Residue replacements in a minibinder against an Hsp20 family protein

The target was an Hsp20/alpha crystallin family protein from Thermoanaerobacteraceae.

Target sequence: MEIRQTPSPEVTGAISTGMPSWMVPPGIIPRADILDTGEQIVYLVDLAGVDPDKLVLEVSPTEIAINGPLSENFPRGTLLYAERPRGAYTRLLSLPPQADPERVSADLTNGVLVIRFAKKGRPEA

Starting binder sequence: SDWDAIIFFDKDGKGITIDLAYYRSLPRKERRRRVREFKRHLEKNERPYFSEEQFRRMMRVLDELL

Computed backbone of the complex, before any changes:
Amino acid sequence: MEIRQTPSPEVTGAISTGMPSWMVPPGIIPRADILDTGEQIVYLVDLAGVDPDKLVLEVSPTEIAINGPLSENFPRGTLLYAERPRGAYTRLLSLPPQADPERVSADLTNGVLVIRFAKKGRPEA
Amino acid sequence: SDWDAIIFFDKDGKGITIDLAYYRSLPRKERRRRVREFKRHLEKNERPYFSEEQFRRMMRVLDELL
Repeated sequence: MEIRQTPSPEVTGAISTGMPSWMVPPGIIPRADILDTGEQIVYLVDLAGVDPDKLVLEVSPTEIAINGPLSENFPRGTLLYAERPRGAYTRLLSLPPQADPERVSADLTNGVLVIRFAKKGRPEA
Repeated sequence: SDWDAIIFFDKDGKGITIDLAYYRSLPRKERRRRVREFKRHLEKNERPYFSEEQFRRMMRVLDELL
């Protein structure tokens, strides 16, 4: 089962009346760096094994949301030892105020998601 | 949340950005015209680089803007 708030099935739905919010699913929180290169704000996000066909990045004026499951294109068999996390990468990261949320590009290279924002008030980066 | 942009990735990890805030800022007639132009561009130039399922998701996002 699992969550960012209480762990019931449904979480709990339960409680809130009103709401199931999202039941918080188990997720892998990827590690990330945020860099100011002078011309851009750049995120480096560790997404080893993510399925690019299901990876989605969403951007707002104040945050970015990264979601994507692990790929299943790997050998299968009986596990003899298991320590890799399972499920999907999920993370929300703040967007610094100088980053322009409408001038964003991203590429996944070697298991690292590179997100680039132009800075506000600049004609081109 | 009210997202300004959504980025989908092709099989090689290249991101394609859909700038939602831009399209929402346009008058309805202009928005529909530009969304249809972008859909046609994606069909013509980008479709081979995406899985069928991912490409449909991209098209659904664009269809919500019409």

Every structure and binding outcome described here was predicted by computation rather than measured.

Trial 1 made F8L+F9Q in the binder's first strand, where Phe8 lay against target Val56 and Phe9 sat among target Pro52, Leu55, Leu57, Ala106, Asp107 and Leu113. Computed binding went down sharply. The variant could not be placed reliably on the target. A polar glutamine probably suited that largely hydrophobic pocket poorly, although Leu8 may also have contributed.

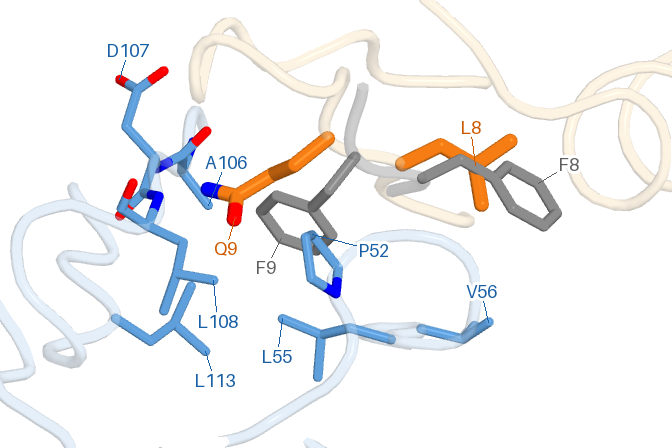
F8L+F9Q overlaid on the earlier pose near target Leu55, Val56 and Leu113, with old side chains gray, new ones orange and target residues blue. Each close-up shows one of several predicted models, with close polar atoms joined by dashes; some don't hold up in repeat predictions, and the text doesn't count them.

Trial 2 tested D4Y+A5R. Both binder residues made backbone hydrogen bonds with target Val59, and Asp4 also touched target Ser60 and Pro61, close to the like-charged Glu102. The variant came out behind the starting design in the prediction. Tyr4 met target Pro61, Pro101 and Glu102, while Arg5 bonded to the Glu102 backbone and touched Val104. Binder Trp3, however, lost its hydrogen bond to target Glu58, suggesting that the added bulk disturbed neighboring contacts.

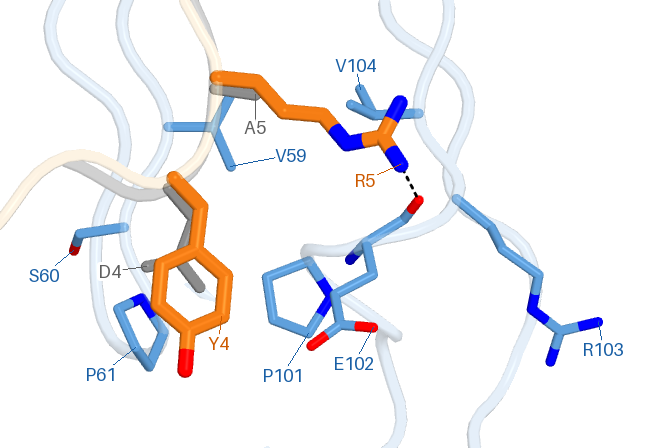
D4Y+A5R beside target Val59, Pro61, Pro101, Glu102 and Val104.

Trial 3, F8W+Q54F, changed the binder ring resting on target Val56 and a third-helix glutamine that hydrogen-bonded to the backbone of target Asp53. By the model, this variant was far less likely to bind. No dependable arrangement emerged. Tryptophan may have been too large, and phenylalanine could not supply the glutamine's hydrogen bond, but the effects were not separated.

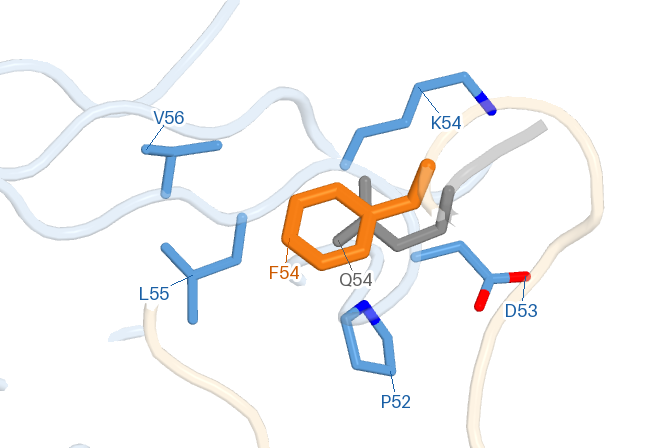
Q54F superimposed on the earlier pose, with target residues Pro52 to Val56.

Trial 4 introduced F9W alone, at the binder position enclosed by target Leu55, Leu57, Ala106 and Leu113. The modelled interaction got much weaker, and the binder's position became uncertain. Because tryptophan is also aromatic and largely hydrophobic, the result suggested that the pocket was selective for size and shape.

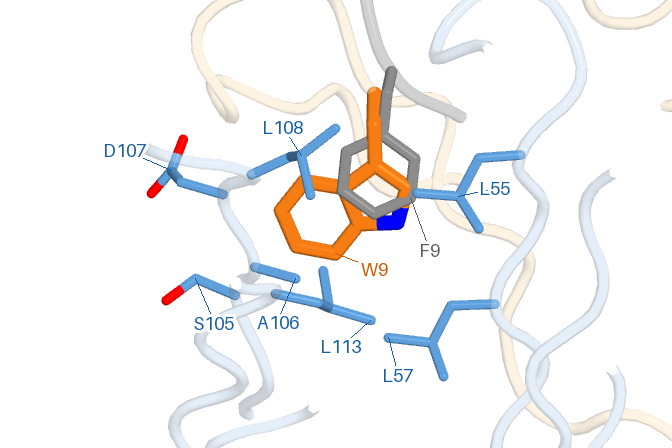
F9W overlaid on the earlier pose among target Leu55, Leu57, Ala106 and Leu113.

In trial 5, D4S replaced the binder aspartate that lay against target Ser60 and Pro61, near Glu102. The predicted effect was positive, and the variant became the incumbent, the design on which further replacements were made. Ser4 kept the backbone bond to target Val59 but gave up the packing. Relief of charge repulsion was the likely benefit, obtained here without the bulk added in trial 2.

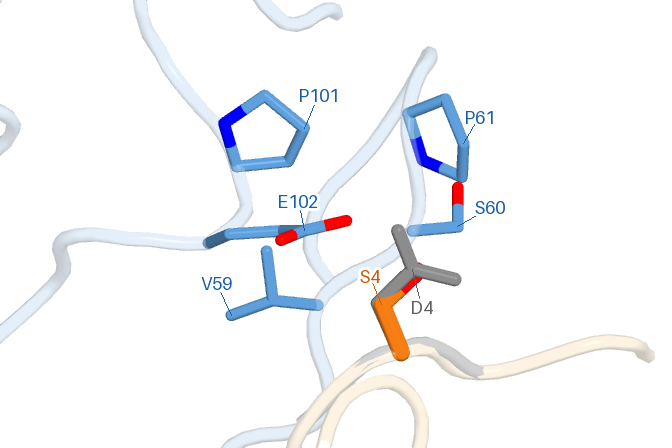
D4S beside target Val59, Ser60, Pro61 and Glu102.

Trial 6 combined F9Q+T17S. Binder Phe9 occupied the pocket around target Leu55 and Leu57, and Thr17, in the second strand, hydrogen-bonded to the backbone of target Val104. The variant fell far behind the incumbent in the prediction and had no well-defined binding mode. Serine retains a hydroxyl group, so loss of the ring seemed the likelier cause, as in trial 1, though neither trial isolated it.

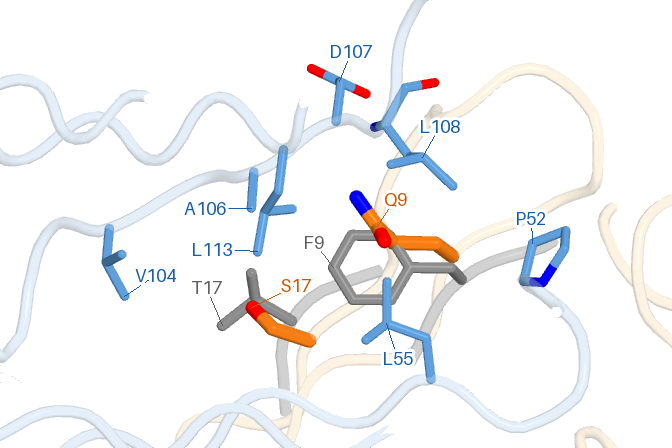
F9Q+T17S laid onto the earlier pose near target Leu55, Val104, Ala106 and Leu113.

Trial 7 made D19N+Q54S. Binder Asp19, in the second strand, only grazed target Glu102, while binder Gln54 bonded to the backbones of target Asp53 and Leu55. Computed binding went up, and both replacements were carried forward. Asn19 rested against target Glu102 and hydrogen-bonded to its backbone, and Ser54 retained the bond to Asp53. Exchanging another acid near Glu102 for a neutral hydrogen-bond donor plausibly helped, although the share due to each replacement was unknown.

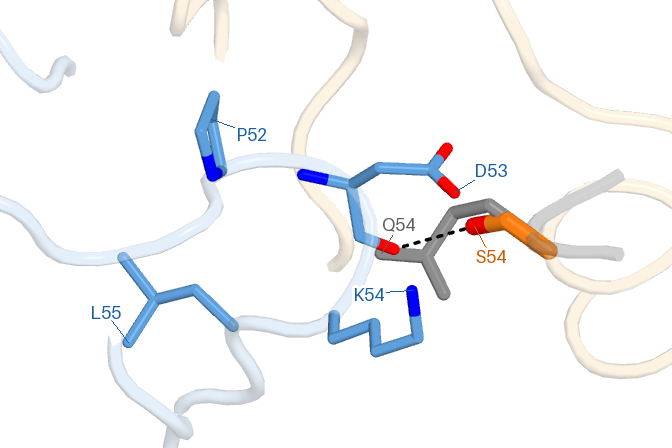
Q54S beside target Pro52, Asp53, Lys54 and Leu55.

Trial 8 tested I7V+G13N. In the binder's first strand, Ile7 paired with the backbone of target Leu57 and touched Leu57, Val104, Ser105 and Ala106. In the second, Gly13 paired with the backbone of target Leu108. The predicted effect was strongly negative. Both backbone pairings survived, but Val7 reached only Leu57, Asn13 pressed against Leu108, the binder shifted, and its Phe9 lost contact with Leu57. A side chain in place of glycine may have displaced the binder, but this trial could not distinguish that from the shortening at position 7.

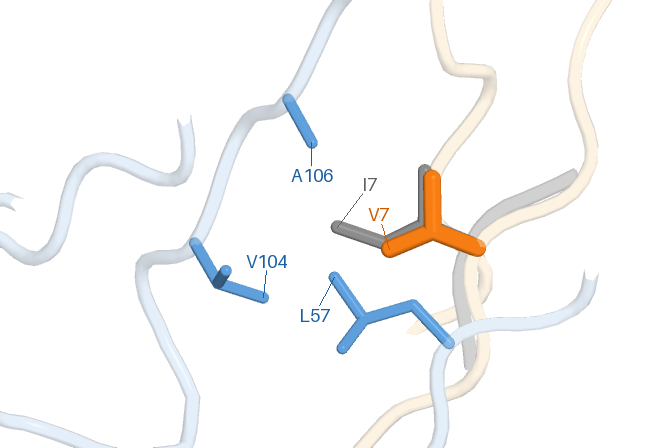
I7V near target Leu57, Val104 and Ala106, with the old binder laid onto the new pose.

Trial 9, A5V+I6S, altered neighbors in the binder's first strand: Ala5, backbone-bonded to target Val59, and Ile6, which lay across target Val56 and Glu58. The modelled interaction got weaker. Val5 kept its bond and gained contact with target Val104, whereas Ser6 only brushed Leu57 and Glu58. The lost isoleucine packing may have outweighed the gain, or a larger residue at position 5 may itself have been unfavorable.

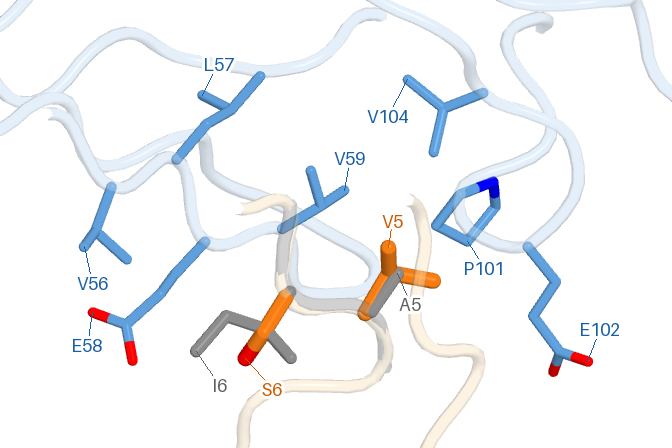
A5V+I6S with target Val56, Glu58, Val59 and Val104.

Trial 10 paired F9W+Y22F, changing the binder's pocket-filling phenylalanine and a first-helix tyrosine in marginal contact with target Glu102. The model rated the variant much less likely to bind and found no reliable placement for it. This agreed with trial 4, where tryptophan alone had been enough to cause a large loss, and so revealed little about Phe22.

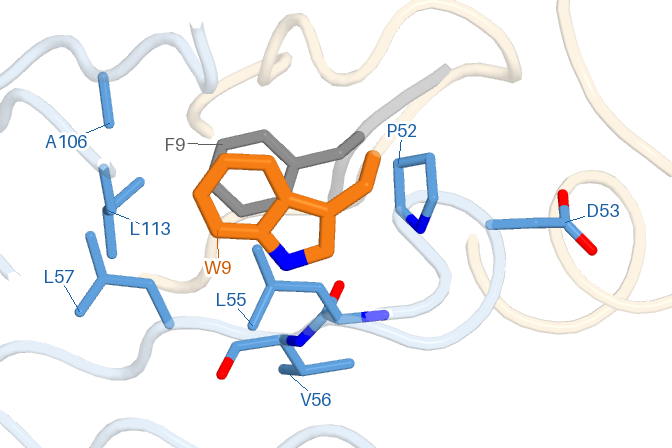
F9W superimposed on the earlier pose near target Pro52, Leu55, Leu57 and Leu113.

Trial 11 introduced F8N+S54D. Binder Phe8 covered target Val56, and binder Ser54 hydrogen-bonded to the backbone of target Asp53. Computed binding dropped steeply, leaving no trustworthy structure of the complex. Either replacement could have been responsible, since asparagine removed a hydrophobic partner for Val56 and aspartate would have brought a negative charge close to Asp53.

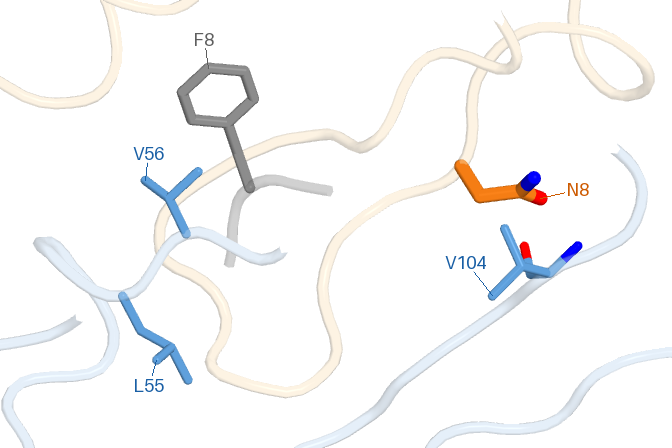
F8N overlaid on the earlier pose with target Leu55, Val56 and Val104.

In trial 12, F50R replaced a binder loop residue that made only glancing contact with target Asp53. The variant came out about level in the prediction, and the incumbent was retained. Arg50 likewise only skimmed Asp53. An opposite charge apparently offered little at this peripheral position, where no salt bridge was seen.

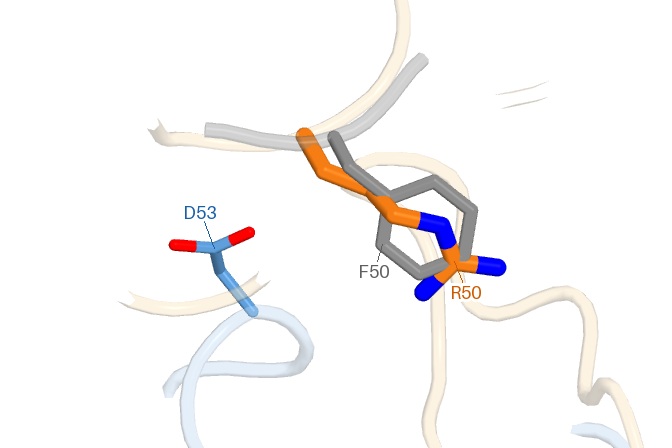
F50R beside target Asp53.

Trial 13 made I7V+N19K. Binder Ile7 spanned target Leu57, Val104, Ser105 and Ala106, and binder Asn19 bonded to the backbone of target Glu102. The modelled interaction got stronger, making this variant the incumbent. Val7 kept only its backbone bond and packing with Leu57, Lys19 scarcely reached Glu102, and binder Ser4 gained contact with target Pro101. These mostly reduced contacts did not explain the improvement, although longer-range attraction between lysine and Glu102 was possible. Valine was evidently tolerated, which pointed toward G13N as the main liability in trial 8.

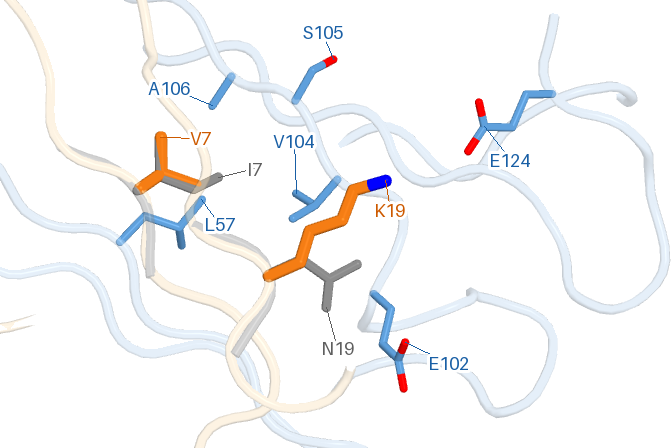
I7V+N19K with target Leu57, Glu102, Val104, Ser105 and Ala106.

Trial 14 tested G13Q+Y22E, at the binder glycine paired with target Leu108 and the tyrosine at the fringe of target Glu102. The variant came out behind in the prediction. Gln13 kept the backbone bond and added contacts with target Pro52 and Leu108, while Glu22 placed a negative charge near Glu102. Crowding at the former site and repulsion at the latter were both plausible causes.

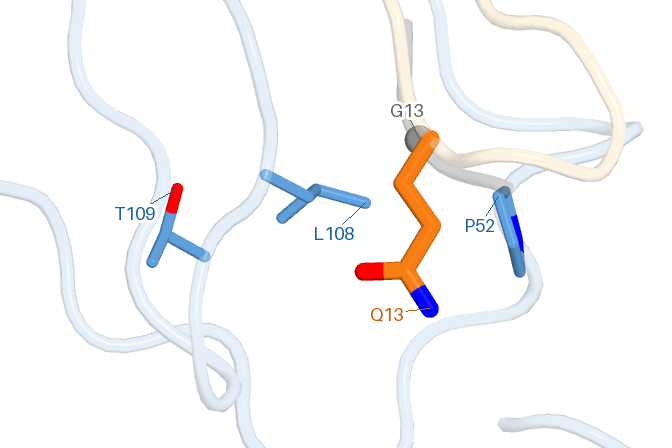
G13Q beside target Pro52, Leu108 and Thr109.

Trial 15, S4F+V7A, returned to the binder's first strand, where Ser4 touched target Pro101 and Val7 lay against target Leu57. Computed binding went down by a wide margin. The backbone bonds persisted, Phe4 met target Pro61, Pro101 and Glu102, and Ala7 still touched Leu57, so the contacts alone did not account for the loss. Alanine may have buried too little hydrophobic surface, and an aromatic residue at position 4 had also accompanied the decline in trial 2.

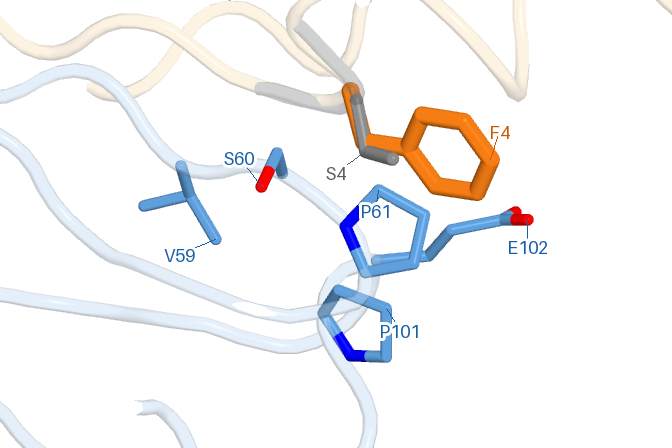
S4F near target Val59, Pro61, Pro101 and Glu102.

Trial 16 combined D12K+Y49K. Binder Asp12, in a loop, lightly touched target Leu108, and Tyr49, in the binder's second helix, had no consistent target contact. The predicted effect was roughly neutral, and neither replacement was kept. Lys12 remained marginal and Lys49 found no steady partner, suggesting that both lay too far from the core of the interface to matter much.

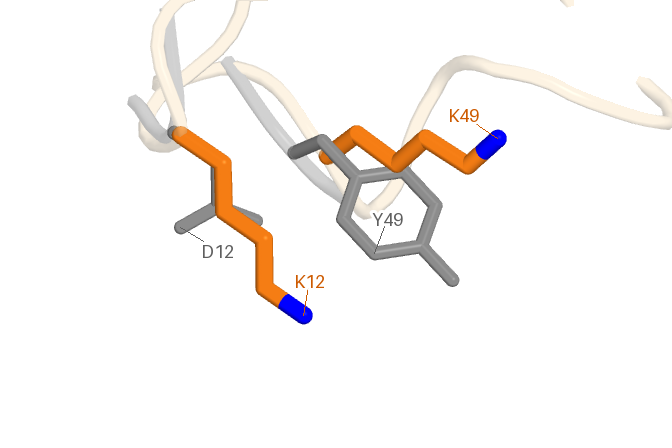
D12K+Y49K, with no target residue close enough to be drawn.

Trial 17 introduced G13F alone, at the binder residue whose backbone bonded to target Leu108. By the model, the variant was less likely to bind than the incumbent. Phe13 preserved that bond and added packing against target Pro52 and Leu108. Together with the asparagine and glutamine variants, this isolated change suggested that glycine's small size or backbone flexibility was worth more than extra contact.

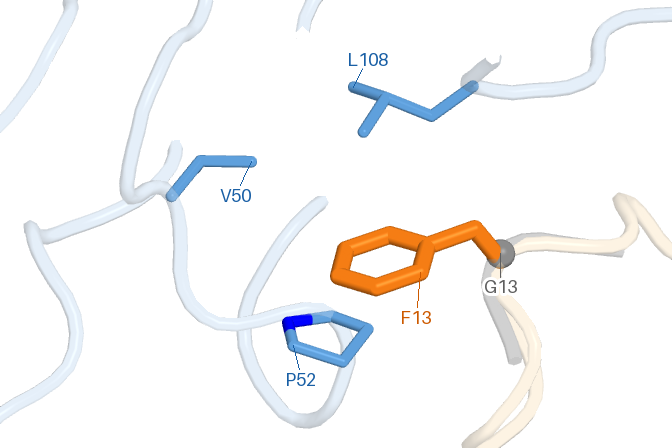
G13F beside target Val50, Pro52 and Leu108.

The best design overall was the incumbent from trial 13, which carried D4S+I7V+D19K+Q54S relative to the start. It came out far ahead of the starting design in the prediction, with a confidently modelled interface.

Final binder sequence: SDWSAIVFFDKDGKGITIKLAYYRSLPRKERRRRVREFKRHLEKNERPYFSEESFRRMMRVLDELL

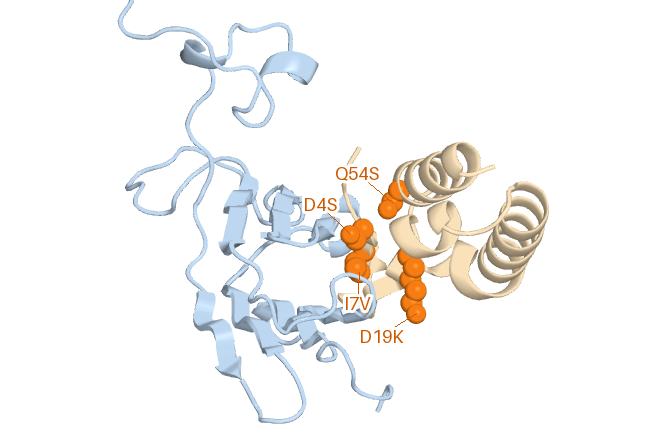
The whole final complex, with the target pale blue, the binder pale orange and side chains that differ from the start shown as orange spheres.

Overall, the predictions favored a binder that paired its strands with the target's through backbone hydrogen bonds. Binder positions 4, 5 and 7 bonded to target Val59 and Leu57, and binder Gly13 and Gly15 to target Leu108 and Ala106. The clearest side-chain preferences were phenylalanine at position 9, in the pocket lined by target Leu55, Leu57, Ala106 and Leu113, and glycine at position 13. Evidence from combined replacements also supported keeping binder Ile6 and Phe8 over target Val56, and valine or isoleucine at position 7 against target Leu57. Binder Trp3, never replaced, and Thr17 added hydrogen bonds to target Glu58 and the Val104 backbone, respectively.

At the acidic edges of the site, the predictions favored a small neutral serine at binder position 4, asparagine or lysine at position 19 near target Glu102, and a neutral hydrogen-bond donor such as serine at position 54 beside target Asp53. They disfavored tryptophan at position 9 and added bulk at position 13. On the less direct evidence of paired replacements, they also disfavored polar residues at positions 6, 8 and 9, leucine or tryptophan at 8, alanine at 7, larger residues at 4 and 5, and new acids facing target Glu102 or Asp53. Positive charges at peripheral binder positions 12, 49 and 50 brought no computed benefit, and additional contacts alone were a poor guide to stronger predicted binding.